# Side-chain swaps in an antibody against a DUF2508 family protein

The target is a DUF2508 family protein from Ligilactobacillus saerimneri.

Target sequence: MTKAGEGTKKEPTAIGSNIKHLQEKYSTKIEDWELIAKAHKLAIDTFDEPRDEFEMKNNAVIVSRYKLALDKIVYYKRLLAEVTDE

Starting antibody Fv, numbered sequentially along each chain: VH: EVQLVESGGGLIQPGGSLRLSCAASGLTRRPYMMSWVRQAPGKGLEWVSVIILDGTTFYADSVKGRFTISRDNSKNTLYLQMNSLRAEDTAVYYCARNNGFFKSWGQGTLVTVSS VL: DIQMTQSPSSLSASVGDRVTITCQASQDIYEFLNWYQQKPGKAPKLLIYDTKNLFTGVPSRFSGSGSGTDFTFTISSLQPEDIATYYCQQVMMLRPTFGQGTRLEIK

All structures and binding effects here are computed rather than measured, and they may be mistaken.

## 1. Heavy-chain R29->K

Heavy-chain R29->K, in CDR-H1, leaves predicted binding essentially unchanged. The arginine forms a salt bridge with target E55, whereas the lysine pairs with D48 in a target loop. One charge pair appears to substitute for the other, and the starting design remains the parent sequence.

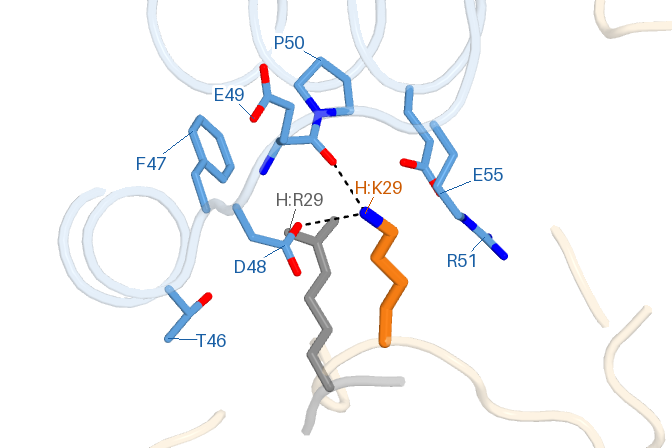
Heavy-chain R29->K near target D48, R51 and E55, with the old side chain in gray, the new one in orange and target residues in blue. Throughout, dashed lines are the polar contacts of just the one model drawn; a bond that most other predictions lack is treated as absent in the text.

## 2. Light-chain Y49->H

The framework swap light-chain Y49->H gives a poorer predicted binder and is dropped. The tyrosine lies against target F54, while the histidine candidate cannot be placed reliably on the target. A smaller, more polar ring may cover that phenylalanine less well.

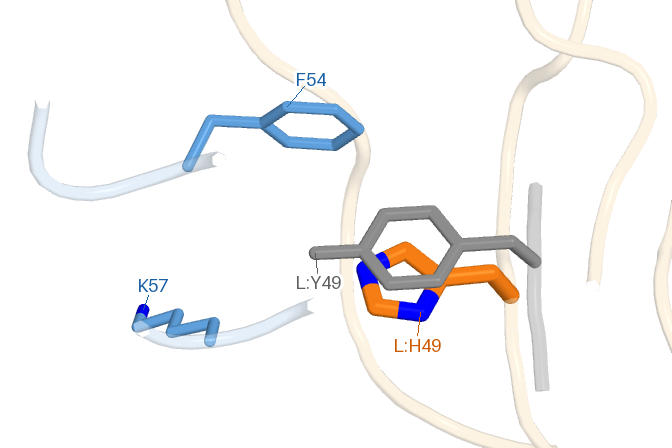
Light-chain Y49->H with target F54 and K57.

## 3. Light-chain M93->L

With light-chain M93->L in CDR-L3, the candidate is expected to be a weaker binder. Methionine rests on target D32 and I36, but with leucine the binding arrangement becomes uncertain. Both side chains are hydrophobic, so methionine's flexible, unbranched shape may be what suits this helical surface.

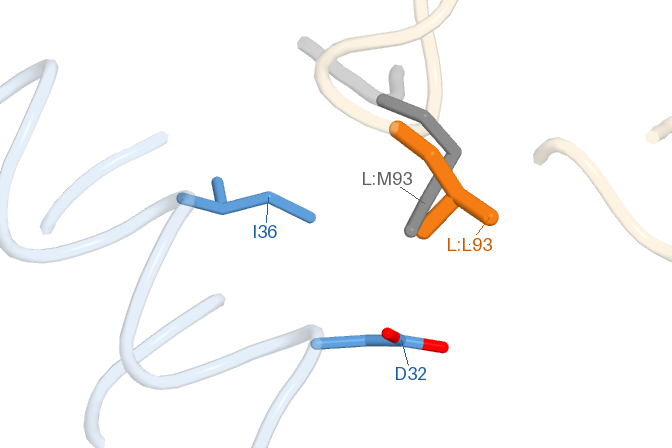
Light-chain M93->L beside target D32 and I36.

## 4. Heavy-chain R29->G

Heavy-chain R29->G is computed to be roughly neutral, and the parent sequence stays. Glycine gives up the salt bridge to target E55 and makes no lasting contact of its own. The bridge therefore seems to contribute little, as is common for charge pairs exposed to water.

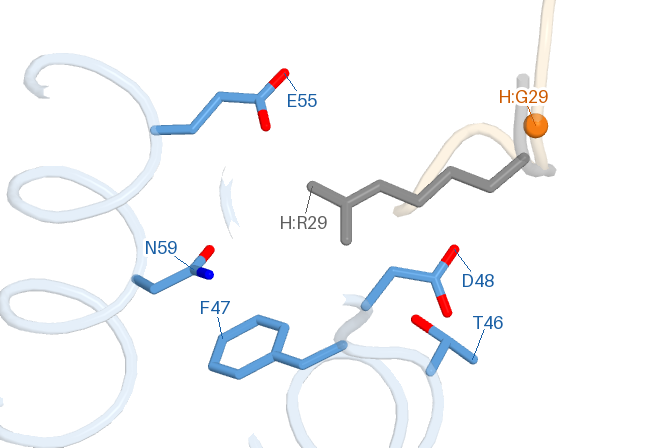
Heavy-chain R29->G near target D48 and E55.

## 5. Heavy-chain N99->Y

Predicted binding holds about level with heavy-chain N99->Y in CDR-H3. The asparagine only grazes target N58 and I62, while the tyrosine settles against I62. This added hydrophobic contact brings no evident gain, and the swap is not kept.

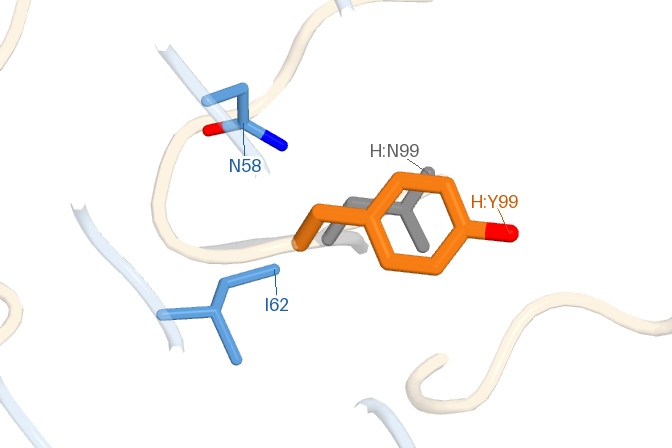
Heavy-chain N99->Y with target N58 and I62.

## 6. Heavy-chain I52->M

Heavy-chain I52->M, in CDR-H2, is computed to be unfavorable. Isoleucine sits against target L42, and the methionine candidate has no dependable modelled position. The compact, branched side chain may fit L42 or support its own loop better, so isoleucine stays.

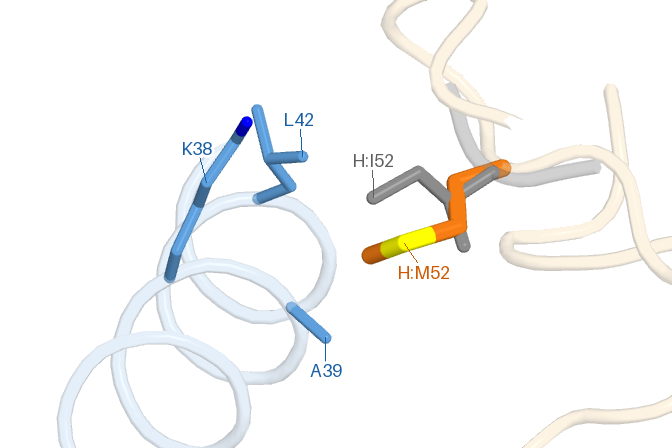
Heavy-chain I52->M, laid onto the parent sequence's pose, with target K38, A39 and L42.

## 7. Light-chain F32->D

The candidate carrying light-chain F32->D in CDR-L1 is a poorer predicted binder. Phenylalanine covers target R65 and L68, and without it the complex is not modelled with confidence. Aspartate could in principle pair with R65, but the result suggests that a broad nonpolar face matters more here than a complementary charge.

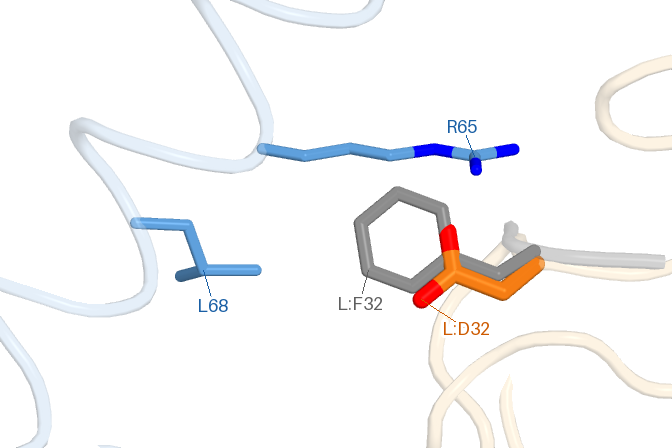
Light-chain F32->D, superimposed on the parent sequence's pose, with target R65 and L68.

## 8. Heavy-chain L53->V

Heavy-chain L53->V, in CDR-H2, is expected to make a weaker binder. Leucine contacts target L42, whereas the valine candidate yields no trustworthy placement. Valine is one carbon shorter and may not reach as well. The parent sequence is still the starting design.

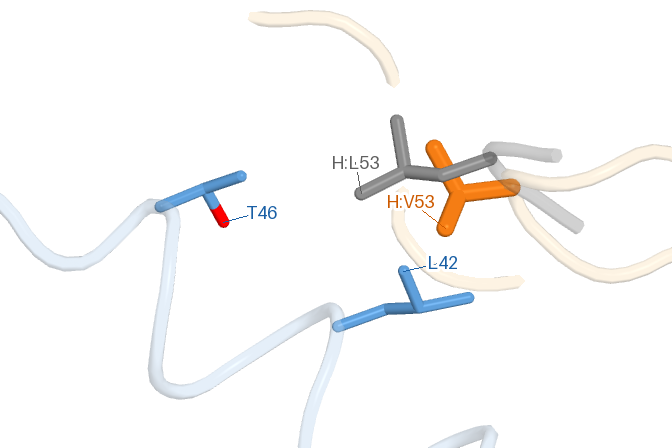
Heavy-chain L53->V near target L42 and T46.

## 9. Heavy-chain G100->F

Heavy-chain G100->F, in CDR-H3, produces a far better predicted binder. Glycine merely brushes target R65, while the phenylalanine ring nestles against A39, H40 and I62. It probably fills a space between helical segments that glycine leaves empty, burying nonpolar surface. Although heavy-chain K103 loses contact with target F54, this candidate becomes the parent sequence.

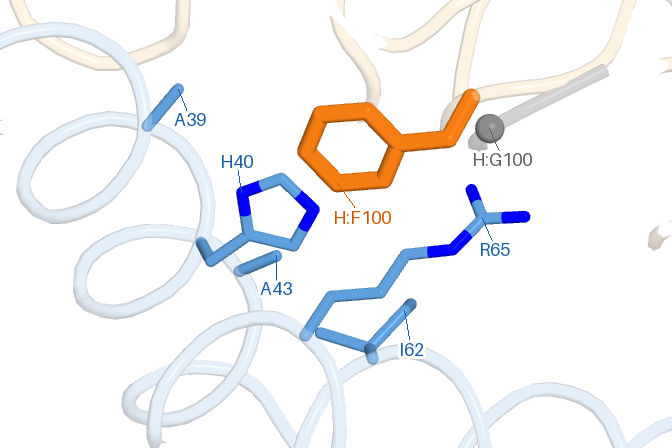
Heavy-chain G100->F among target A39, H40, A43, I62 and R65.

## 10. Heavy-chain F100->Y

Heavy-chain F100->Y is computed to be strongly unfavorable. Tyrosine hydrogen-bonds to target H40 and leans on H40 and R65, but gives up phenylalanine's contacts with A39 and I62. Elsewhere, heavy-chain T56 loses its hydrogen bond to target K38, while heavy-chain Y32 and K103 regain target A43 and F54, respectively. The added hydroxyl seems to displace the ring from its nonpolar seat, and phenylalanine is retained.

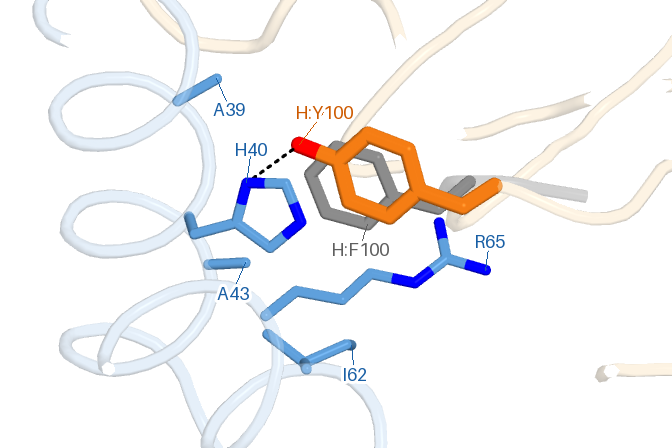
Heavy-chain F100->Y among target A39, H40, A43, I62 and R65.

## 11. Heavy-chain R30->N

With heavy-chain R30->N in CDR-H1, a weaker binder is expected. Arginine lies along target T46 and F47 and hydrogen-bonds to N59, while the shorter asparagine holds no persistent contact. Heavy-chain R29 also loses target R51 and E55, and heavy-chain L53 loses L42, although heavy-chain Y32 gains A39 and L42. The long side chain may anchor this side of the interface, and it stays.

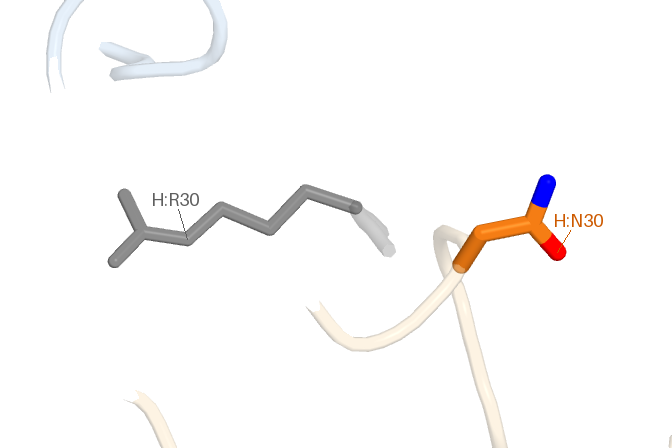
Heavy-chain R30->N, with the parent sequence laid onto the new pose and no target residue near enough to draw.

## 12. Heavy-chain P31->V

Heavy-chain P31->V, also in CDR-H1, makes a poorer predicted binder and is set aside. Proline touches target T46, and valine does not maintain that contact. New hydrogen bonds from heavy-chain T28 to target R51, and from heavy-chain R29 to the target E49 backbone, do not compensate. Proline's rigid ring plausibly holds the loop in a suitable shape.

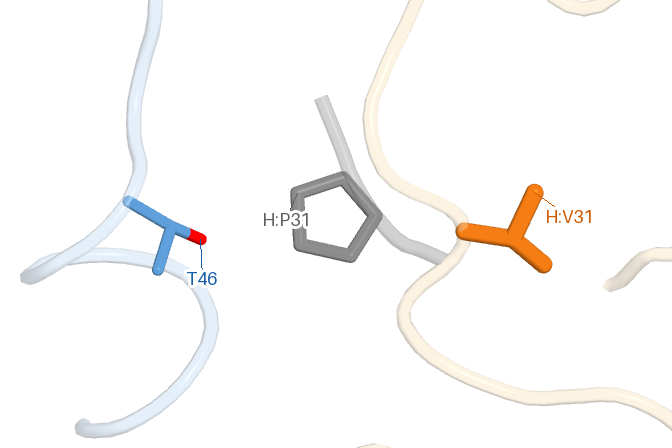
Heavy-chain P31->V beside target T46.

## 13. Heavy-chain F101->A

The CDR-H3 swap heavy-chain F101->A is expected to give a stronger binder. Phenylalanine contacts target F54 and N58, and alanine keeps only F54. However, the heavy-chain N99 backbone now hydrogen-bonds to target N58, and heavy-chain K103 and light-chain L46 both reach F54. Removing the bulky ring apparently lets its neighbors close in. This candidate, which also carries heavy-chain F100, becomes the parent sequence.

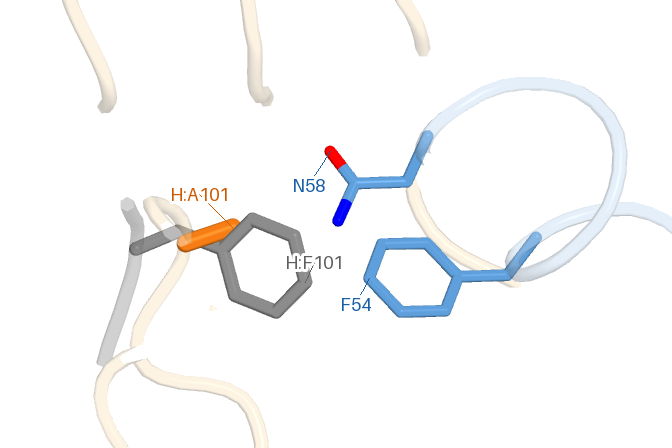
Heavy-chain F101->A with target F54 and N58.

## 14. Heavy-chain T56->D

Heavy-chain T56->D, in CDR-H2, makes no clear difference to predicted binding and is not adopted. Threonine now has only marginal contact with target K38, whereas aspartate forms a salt bridge to it. Heavy-chain D54 already pairs with that lysine in the parent sequence, so another acid may be redundant.

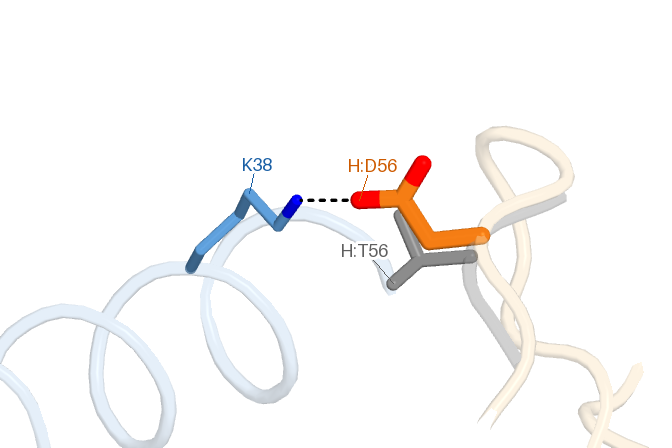
Heavy-chain T56->D beside target K38.

## 15. Heavy-chain Y32->R

Heavy-chain Y32->R, in CDR-H1, is computed to be unfavorable. The tyrosine only skims target E55, while arginine contacts A43 and F47 and hydrogen-bonds to the A43 backbone and to T46. Heavy-chain T28 gains a hydrogen bond to target R51, but heavy-chain R29 no longer rests on R51, and heavy-chain R30 and P31 both lose T46. The arginine seems to make its contacts at its neighbors' expense, and tyrosine is kept.

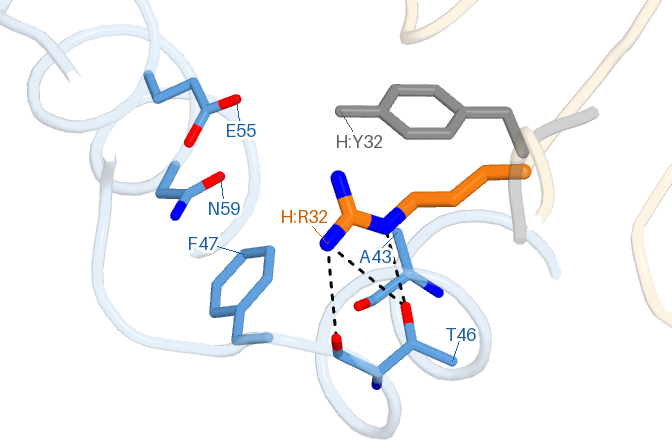
Heavy-chain Y32->R near target A43, T46, F47 and E55.

## 16. Heavy-chain R29->Y

The heavy-chain R29->Y candidate is predicted to bind about as well as the parent sequence, which stays. Here arginine bridges to target D48 and E55 but also lies against the like-charged R51. Tyrosine makes no stable contact, and heavy-chain R30 loses target T46. Attraction and repulsion may partly cancel for the arginine, consistent with the tolerance of lysine and glycine.

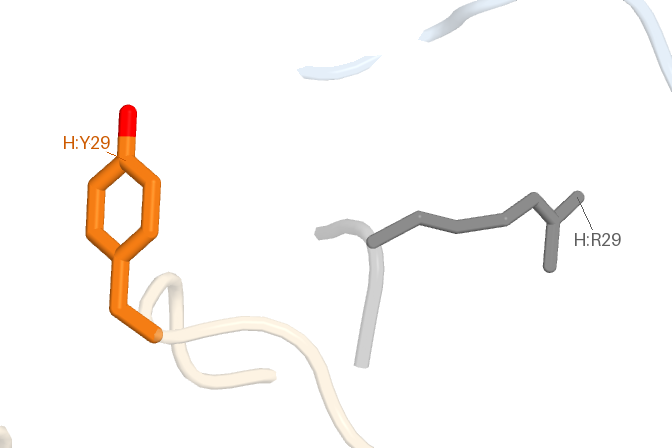
Heavy-chain R29->Y, with the parent sequence laid onto the new pose and no target residue within drawing range.

## 17. Heavy-chain R30->K

Heavy-chain R30->K is computed to be about neutral and is not carried forward. Arginine rests on target T46 and F47. Lysine keeps T46, hydrogen-bonds to its backbone and adds a salt bridge to D48, while heavy-chain P31 loses T46. Together with the asparagine result, this suggests that the position suits a long, positively charged side chain.

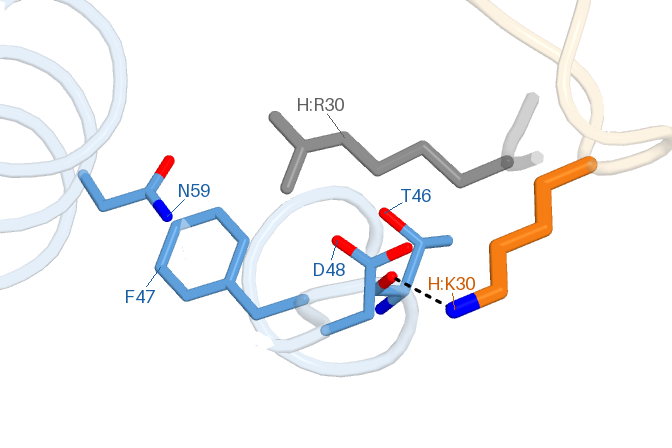
Heavy-chain R30->K near target T46, F47 and D48.

## The final design and what the target favors

The best design carries heavy-chain G100->F and F101->A. It is a far better predicted binder than the starting design, and its interface is modelled with confidence.

Final sequence: VH: EVQLVESGGGLIQPGGSLRLSCAASGLTRRPYMMSWVRQAPGKGLEWVSVIILDGTTFYADSVKGRFTISRDNSKNTLYLQMNSLRAEDTAVYYCARNNFAFKSWGQGTLVTVSS VL: DIQMTQSPSSLSASVGDRVTITCQASQDIYEFLNWYQQKPGKAPKLLIYDTKNLFTGVPSRFSGSGSGTDFTFTISSLQPEDIATYYCQQVMMLRPTFGQGTRLEIK

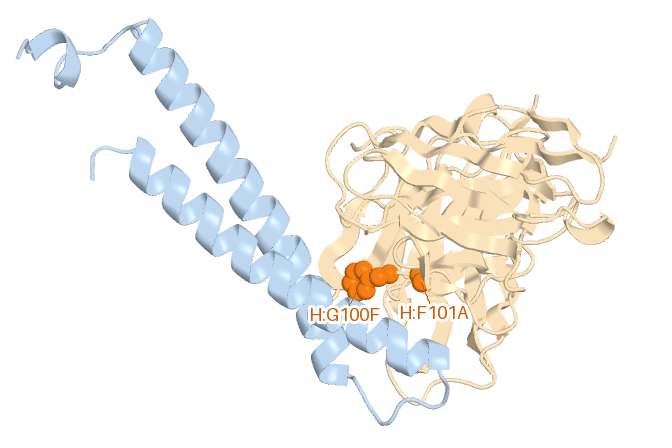
The final complex, with the target in pale blue, the binder in pale orange and the side chains that differ from the start as orange spheres.

The predictions favor a nonpolar aromatic ring at heavy-chain 100, seated against target A39, H40 and I62. Glycine leaves that site unused, and tyrosine's hydroxyl is costly. Next door, a small residue at heavy-chain 101 is preferred, apparently leaving room for other side chains to gather around target F54.

They also favor keeping the existing hydrophobic contacts: heavy-chain L53 at target L42 with I52 beside it, light-chain Y49 at F54, light-chain F32 at R65 and L68, and light-chain M93 at D32 and I36. Even conservative swaps among these lower predicted binding, although the uncertain placements leave the reasons tentative. Near target T46 and F47, the preference is for arginine or lysine at heavy-chain 30, proline at 31, and tyrosine over arginine at 32.

Heavy-chain 29 tolerates varied side chains, and added contacts at heavy-chain 56 and 99 bring no clear predicted gain. Overall, the predictions favor closely fitted nonpolar contacts with the target's helices, and argue against trading them for extra hydrogen bonds or charges.